# Mutating a minibinder against a DUF6036 protein

The target is a DUF6036 domain-containing protein from Micrococcales.

Target sequence: MRRDQLEHAIRAATEIIRQDAVIVIGSQAILGSYDEDDLPEEATLSDEVDICPLEDDDAESLATELDSVIGEMSMFHETHGFYIQGVGPHTAVLPSGWPDRLVPVENDNTNGRTGLCLEPHDLCAAKLIANREKDHRFVRALLDENFVQEDILRQRLAMTEGQDDQVALA

Starting binder: HRRHYTNRDIIEILIEMNGLYKELVRILKAGNADNPEELREAIRDFLEAGELLHDTLINNGFGGPDVPEHVDYALEVIERAKRLV

Predicted complex (target, then binder):
């Protein structure tokens, strides 16, 4: 997936739910910090952009709306080759302080709307806690190419409540 | 001279169209030769919803380059589906 596709996802999602900003989680949040040309192939494999609406009270309803319009197997997906997965704010277990580390994407390609992307170490911590084989390949690829630092990642895992035994898997 | 309209009407039509689109794609993958009537009904249902989308856009002053980006690709999918009939 490319940075311009992330920017497209941000402007489409913000337009559909009529909000000025969304949170981007999941593997393609990495495109908030790096362009696809700089990243290992394993970091850009997904065609899914995981979008969390900002409004907690309506987040589940707004996430369902995103899925229904521009989600997997939609006309949008067929046309553009990527799709949005609407997610709630509790879909991922994240290190404390993660909102303060969000990486904003806002430019002419987002029509002035903002995508708040997970910082790479918070993203990798969430992936390790999810503990799927594809998540381990994603994190390993970023570590091996020095996009994230192991000591910082271990600190972020330690900042994640109730996940002390997950730190050993790093 | 655009009229004010709510994005809600367009979103609701797109939701219905995506449901019909997924059904159409499922039938196409299963093969046309086995259930030609089922395929024709699926195409008809999809094109009826597409006609509603198109009429809604025109009635609210959208045409050609003025179609919102979150909708414009659906018009292309409608045109491709017309070629199946």
């Amino acid at each position: 997936m490319r940075r311009d596709q992330l920017e497209h996802a941000i402007r489409a999602a913000t337009e559909i739910i009529r909000q000025d900003a969304v949170i981007v989680i999941g593997s393609q949040a990495i495109l908030g910090s790096y362009d696809e040309d700089d990243l290992p192939e394993e970091a850009t494999l997904s065609d899914e952009v995981d979008i969390c609406p900002l409004e907690d009270d309506d987040a589940e309803s707004l996430a369902t709306e995103l899925d229904s319009v521009i989600g997997e197997m939609s006309m949008f997906h067929e046309t553009h080759g990527f799709y949005i997965q609407g997610v709630g704010p509790h879909t991922a277990v994240l290190p404390s302080g993660w909102p303060d580390r969000l990486v904003p994407v806002e430019n002419d390609n987002t029509n002035g709307r903002t995508g708040l992307c997970l910082e790479p170490h918070d993203l990798c911590a969430a992936k390790l806690i999810a503990n799927r084989e594809k998540d381990h390949r994603f994190v390993r690829a970023l570590l091996d190419e020095n996009f994230v630092q192991e000591d910082i990642l271990r600190q972020r895992l330690a900042m994640t409540e109730g996940q002390d035994d997950q730190v050993a898997l790093a | 001279h655009r009229r004010h309209y709510t994005n809600r009407d367009i979103i609701e039509i797109l939701i219905e169209m995506n449901g019909l689109y997924k059904e159409l794609v499922r039938i196409l993958k299963a093969g046309n030769a086995d259930n030609p009537e089922e395929l024709r009904e699926a195409i008809r249902d999809f094109l009826e919803a597409g006609e509603l989308l198109h009429d809604t856009l025109i009635n609210n002053g959208f045409g050609g380059p003025d179609v919102p980006e979150h909708v414009d690709y659906a018009l292309e999918v409608i045109e491709r589906a017309k070629r199946l009939v």

All structures and binding effects here are computed predictions, and experiments might show something different.

## Round 1: Asn7 to His, Phe62 to Ile

Problem: In the binder's first helix, Asn7 hydrogen-bonds to the backbone of target Glu15, while Phe62, in a binder loop, has no lasting target contact. What should we expect from Asn7 to His with Phe62 to Ile?

Solution: Probably improved binding, and this design becomes the parent, the basis for further mutations. His7 lies against target Ile16 and Arg18, hydrogen-bonding to the former's backbone and to the latter. That may explain the gain, though neither mutation is tested alone.

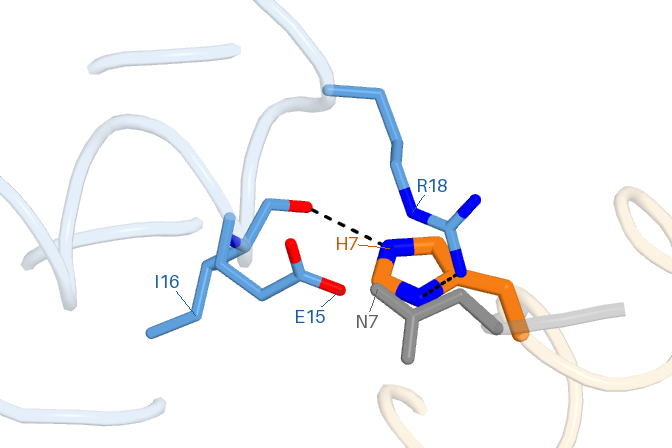
Asn7 to His, with the old side chain gray, the new one orange, and target Glu15, Ile16 and Arg18 blue. Throughout, dashed lines are the polar contacts of just the one model drawn; the description keeps to bonds found in a majority of the models.

## Round 2: Arg80 to Lys

Problem: Arg80, in the binder's third helix, only grazes target Glu78 and Thr79. If it becomes Lys, which way does binding move?

Solution: Probably nowhere, so the parent stays. Lys80 keeps the positive charge without a steady contact, suggesting that the original touch matters little.

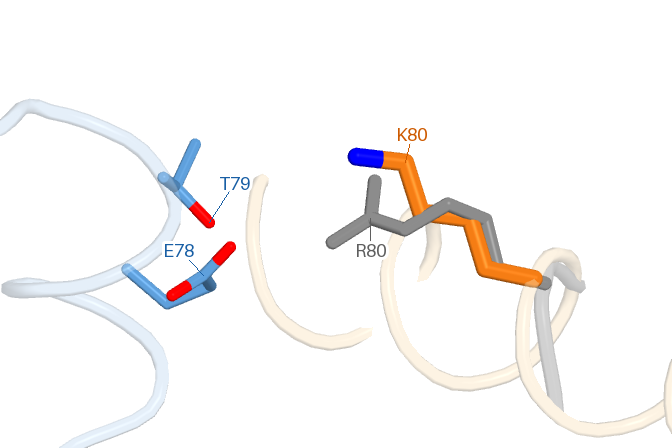
Arg80 to Lys, beside target Glu78 and Thr79.

## Round 3: Phe46 to Trp

Problem: Phe46, in the binder's second helix, rests against target Met75. Would Trp help or hurt?

Solution: It is predicted to hurt and is dropped. Trp46 still meets Met75, but binder Val77 loses that contact, and binder Asn18 loses its bond to the backbone of target Ser68. The larger ring may nudge the surfaces apart.

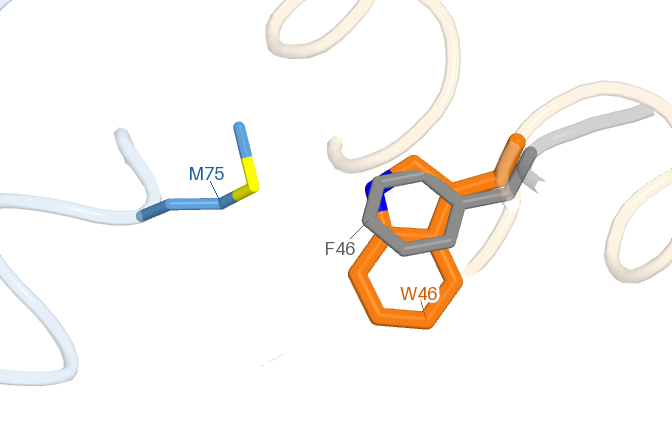
Phe46 to Trp, beside target Met75.

## Round 4: Glu69 to Gln, Tyr73 to Asn, Ala74 to Glu

Problem: In the third helix, binder Glu69 forms a salt bridge with target Arg11 and a hydrogen bond with target His8. Tyr73 covers target Met75, Phe76 and Thr79, and Ala74 also touches Met75. What do Glu69 to Gln, Tyr73 to Asn and Ala74 to Glu do to affinity?

Solution: They lower predicted affinity sharply, and the parent stands. Gln69 touches target Arg11 without the salt bridge, Asn73 reaches target Thr79 and bonds to His80, and Glu74 puts a charge against the hydrophobic Met75. Any of the three could be costly.

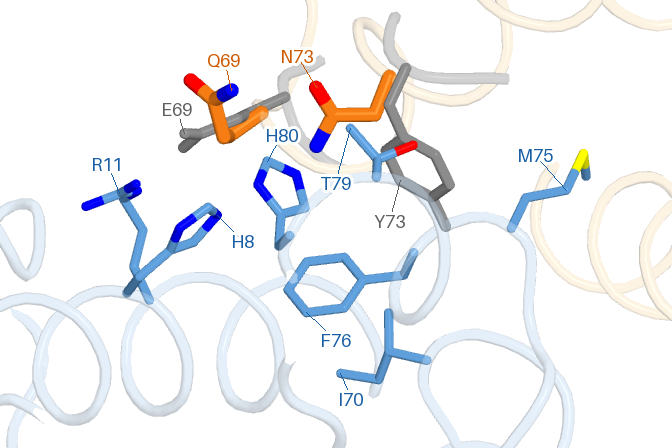
Tyr73 to Asn and Glu69 to Gln, with target residues including Arg11, Met75 and His80.

## Round 5: Glu76 to Asp, Arg80 to Lys

Problem: Binder Glu76, also in the third helix, has no stable target partner, and Arg80 skims target Glu78 and Thr79. What is the expected result of Glu76 to Asp with Arg80 to Lys?

Solution: Probably unchanged binding, so neither is kept. Both preserve charge and neither engages the target, which plausibly explains the tolerance.

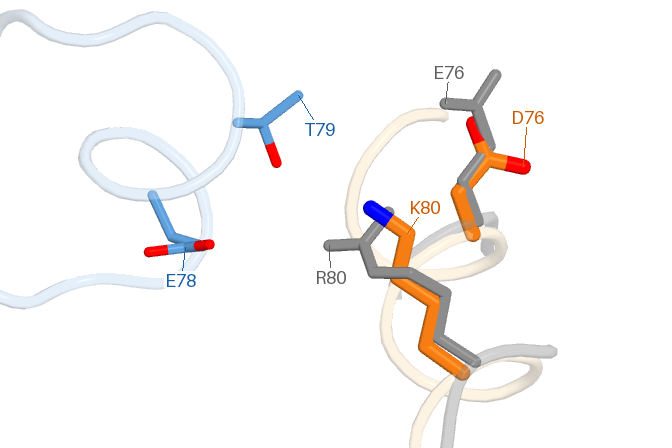
Arg80 to Lys and Glu76 to Asp, with target Glu78 and Thr79.

## Round 6: Ala74 to Phe

Problem: The methyl group of binder Ala74 touches target Met75. Suppose the parent acquires Phe here: where does binding go?

Solution: Far downward, most likely, so Ala74 stays. Phe74 also touches Met75, and the contacts do not explain the drop. Perhaps there is too little room for a ring.

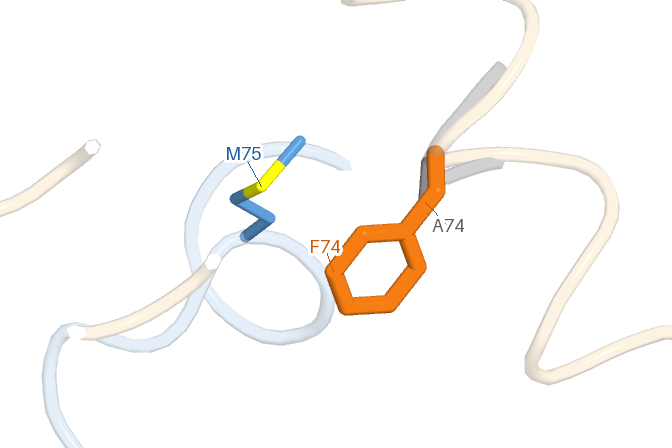
Ala74 to Phe, beside target Met75.

## Round 7: His7 to Trp, Met17 to Val, Asn18 to Trp

Problem: Along the binder's first helix, His7 holds target Ile16 and Arg18, Met17 meets target Met75, and Asn18 hydrogen-bonds to the target backbone at Ser68, Val69 and Met75. Would His7 to Trp, Met17 to Val and Asn18 to Trp help or hurt?

Solution: They hurt badly in the prediction and are discarded. No reliable bound arrangement emerges, so contacts cannot tell us which mutation is responsible.

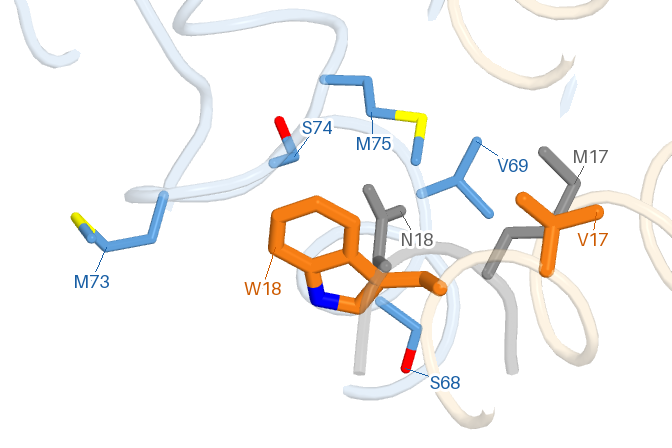
Asn18 to Trp and Met17 to Val, with target residues including Ser68, Val69 and Met75.

## Round 8: His7 to Gln

Problem: Binder His7 touches and hydrogen-bonds to target Ile16 and Arg18. What does Gln here do to affinity?

Solution: It lowers predicted affinity, so His7 remains. Gln7 keeps the interactions with Arg18 but loses Ile16, suggesting that the histidine ring is useful because it engages both.

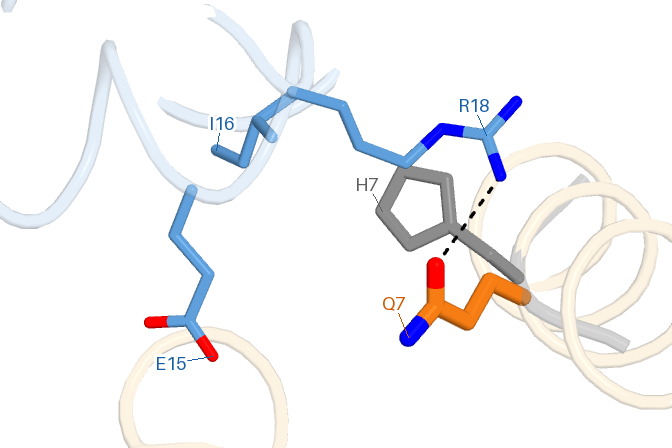
His7 to Gln, with target Glu15, Ile16 and Arg18.

## Round 9: Asn18 to Trp

Problem: Binder Asn18 bonds to the target backbone at Ser68, Val69 and Met75, and touches Ser74. What should we expect from Trp alone?

Solution: Probably improved binding, and this becomes the parent. Trp18 spreads across target Asp67, Ser68 and Gly71 through Ser74, bonding to the backbone of Met73. The binder shifts: its Leu47 gains target Met75 and Glu78, and its Glu51 bonds to target His80, while its Ile11 and Tyr21 lose some contacts. Both the broad ring and the closer second helix may contribute.

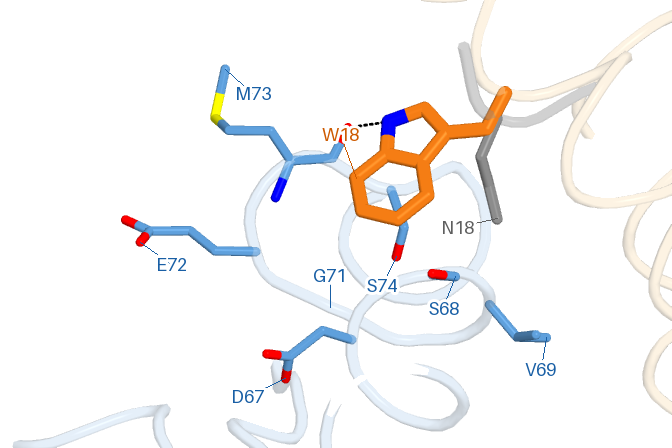
Asn18 to Trp, with target residues including Asp67, Ser68, Met73 and Ser74.

## Round 10: Met17 to Glu, Tyr21 to Met

Problem: Met17 and Tyr21, in the binder's first helix, both lean on target Met75. If the parent acquires Met17 to Glu and Tyr21 to Met, which way does binding move?

Solution: Steeply downward, most likely, and the pair is dropped. The binder has no convincing placement. Burying a charge beside Met75 could be expensive, as could losing the aromatic ring.

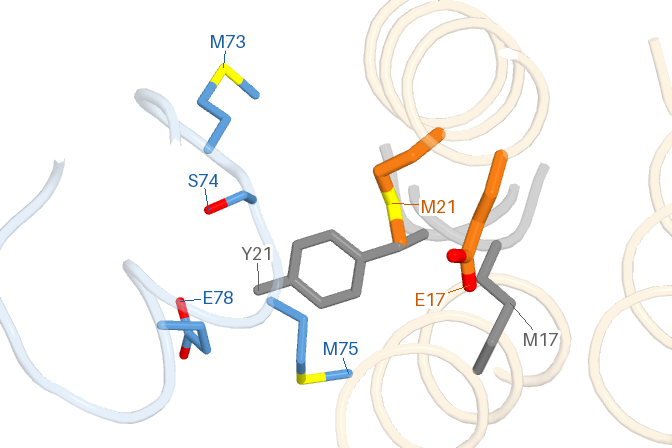
Tyr21 to Met and Met17 to Glu, with target Met73, Ser74, Met75 and Glu78.

## Round 11: His7 to Phe, Leu14 to Phe, Leu47 to Phe

Problem: Binder His7 contacts target Ile16 and Arg18, Leu14 brushes target Val69 and Met75, and Leu47, in the second helix, meets target Met75 and Glu78. Would Phe at all three positions help or hurt?

Solution: It is predicted to hurt greatly, so the parent stays. The binder docks differently, with Phe7 at target Glu150, Arg154 and Leu157, Phe14 at target His136, and Phe47 without a steady partner. The added rings may fit the original site poorly.

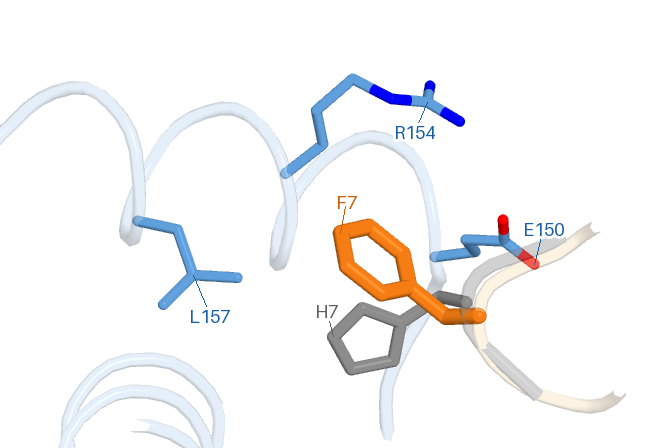
His7 to Phe, with target Glu150, Arg154 and Leu157 and the parent laid onto the variant's pose.

## Round 12: Phe46 to Ile, Leu47 to Lys

Problem: Binder Phe46 and Leu47 both press on target Met75, and Leu47 also reaches target Glu78. What do Phe46 to Ile and Leu47 to Lys do to affinity?

Solution: Predicted affinity falls steeply, with no dependable complex, and neither is kept. Although Lys might pair with Glu78, the two mutations probably strip hydrophobic cover from Met75.

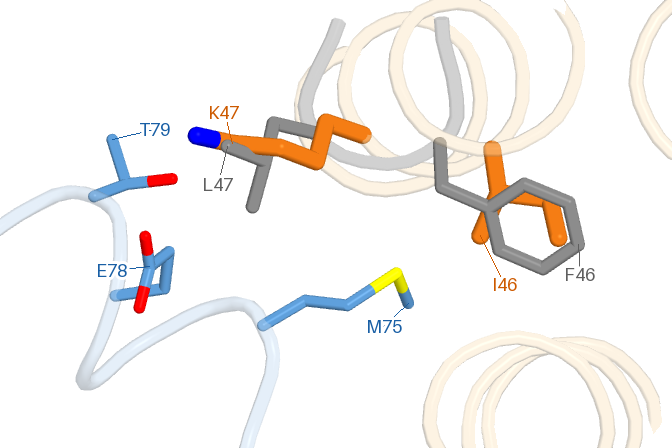
Leu47 to Lys and Phe46 to Ile, with target Met75, Glu78 and Thr79.

## Round 13: Leu57 to Tyr

Problem: Leu57, in the binder's second helix, lightly touches target Glu15 and Ile16. What outcome should Tyr give?

Solution: Probably much weaker binding, so Leu57 stays. Tyr57 only grazes Glu15. Binder Ile11 and Ile58 gain contacts nearby, but the binder's Trp18, Glu51 and His54 lose packing against target Gly71, His80 and Met75, respectively. Extra bulk at the edge may tilt the whole interface.

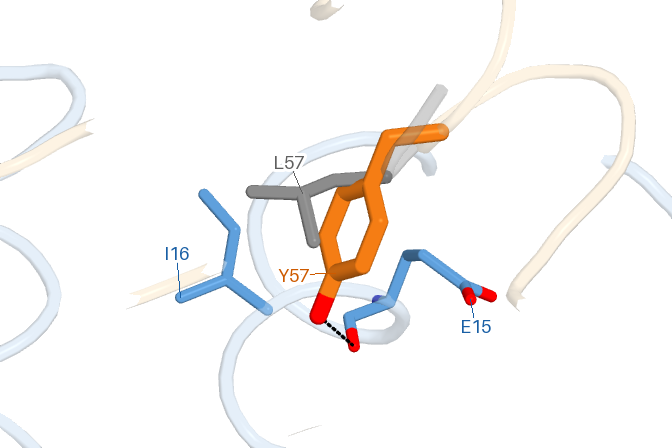
Leu57 to Tyr, beside target Glu15 and Ile16.

## Round 14: His7 to Lys, Leu47 to Tyr, Asn59 to Gln

Problem: Binder His7 sits against target Ile16 and Arg18. In the second helix, Leu47 meets target Met75 and Glu78, and Asn59 hydrogen-bonds to target Arg11. With His7 to Lys, Leu47 to Tyr and Asn59 to Gln, where does binding go?

Solution: Far downward, most likely, and the parent stands. The binder cannot be placed with confidence. Repulsion between Lys7 and target Arg18 is one possible cause, but it is not isolated.

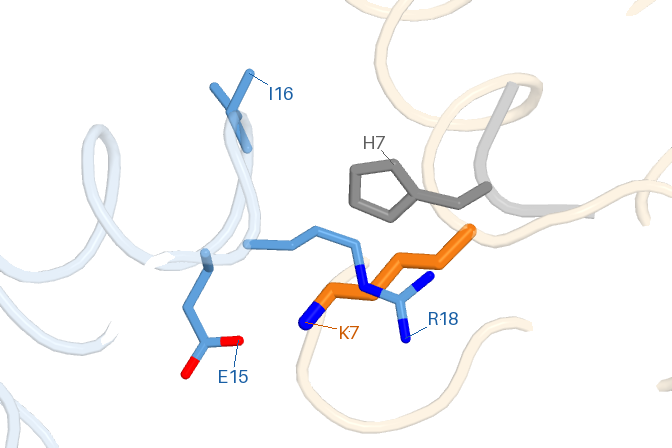
His7 to Lys, with target Glu15, Ile16 and Arg18 and the variant laid onto the parent's pose.

## Round 15: His7 to Glu, Ile11 to Leu, Asn59 to Arg

Problem: Binder His7 engages target Ile16 and Arg18. Ile11, one turn along, lies against target Glu65 and Val69, and Asn59 bonds to target Arg11. Would His7 to Glu, Ile11 to Leu and Asn59 to Arg help or hurt?

Solution: They hurt modelled binding severely, leave the pose uncertain, and are dropped. Arg59 may repel target Arg11, though losing the histidine ring or reshaping position 11 could also matter.

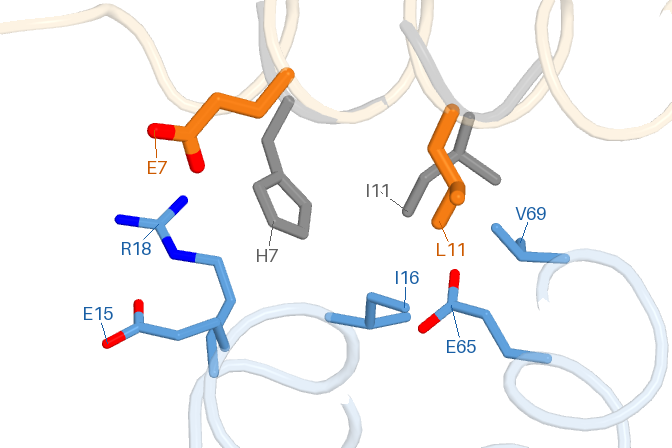
His7 to Glu and Ile11 to Leu, laid onto the parent's pose, with target residues including Ile16, Arg18, Glu65 and Val69.

## Round 16: Trp18 to Asn, His70 to Lys, Glu76 to Asp

Problem: Binder Trp18 covers target Asp67, Ser68 and Gly71 through Ser74, while His70 and Glu76, in the third helix, have no persistent target contacts. What do Trp18 to Asn, His70 to Lys and Glu76 to Asp do to affinity?

Solution: They raise predicted affinity, and all three enter the parent. Asn18 again bonds to the target backbone at Ser68, Val69 and Met75. Binder Ile11, Tyr21 and Lys22 regain target Ile16, Ser74 and Met73, respectively. Lys70 and Asp76 make no steady contact, yet Trp outperforms Asn in round 9, so they may help indirectly. The credit cannot be divided.

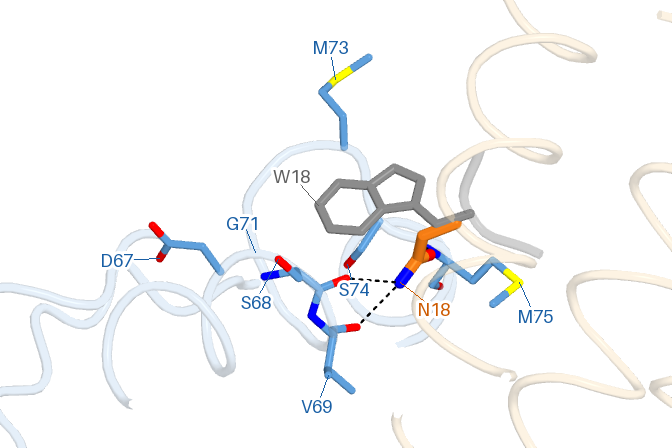
Trp18 to Asn, with target residues including Ser68, Val69, Met73 and Met75.

## Round 17: Asn18 to Tyr

Problem: The amide of binder Asn18 bridges the target backbone at Ser68, Val69 and Met75. What should we expect from Tyr?

Solution: Probably much weaker binding, so Asn18 stays. Tyr18 lies on target Ser68, Met73 and Ser74 and bonds to the backbone of Glu72. Binder His54 gains a bond to the backbone of target Val69, but the binder's Lys22, Glu51 and Asn59 lose contacts. Given the earlier gain with Trp, shape and hydrogen-bond geometry seem likelier causes than size alone.

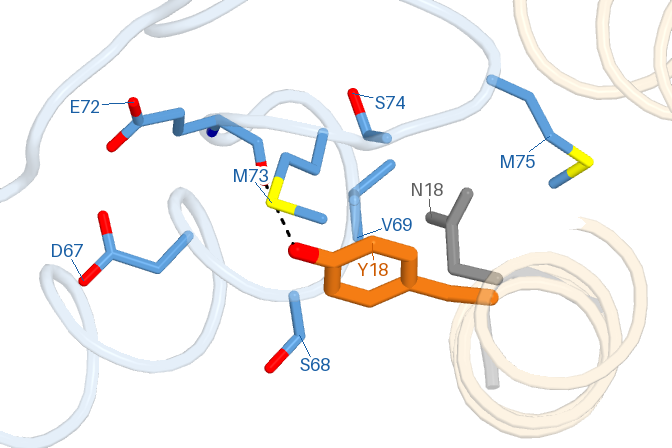
Asn18 to Tyr, with target residues including Ser68, Glu72, Met73 and Ser74.

## What the target wants from a binder

The best design comes from round 16 and is predicted to bind far better than the start. It carries Asn7 to His, Phe62 to Ile, His70 to Lys and Glu76 to Asp.

Final binder: HRRHYTHRDIIEILIEMNGLYKELVRILKAGNADNPEELREAIRDFLEAGELLHDTLINNGIGGPDVPEKVDYALDVIERAKRLV

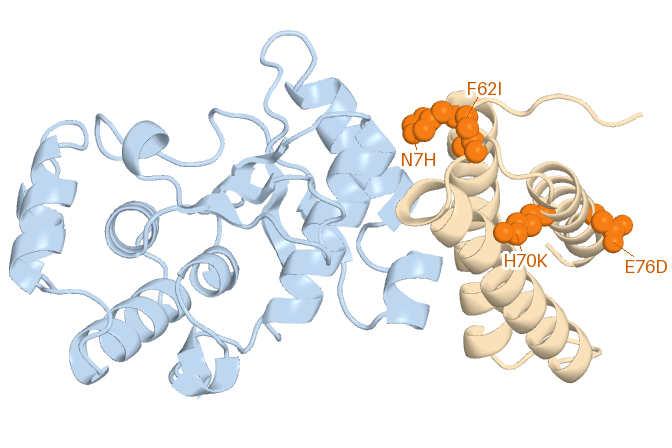
The final complex, with the target pale blue, the binder pale orange, and side chains that differ from the start as orange spheres.

The predictions favor a largely hydrophobic surround for target Met75, supplied by Met17, Tyr21, Phe46, Leu47 and His54 in the binder's first two helices. Binder Ile11 and Leu14 give target Val69 similar cover.

Around this center, they favor well-placed polar groups: His7 against target Ile16 and Arg18, Arg8 paired with target Glu65, Glu51 with target His80, and Asn59 with target Arg11. Binder position 18 suits Asn, which bonds to the target backbone, or, in one background, Trp, but not Tyr.

The predictions argue against larger rings at binder positions 46, 57 and 74, and against replacing His7. Less certainly, since those mutations come in groups, they also argue against new charges beside target Met75 and positive charges facing the target's arginines.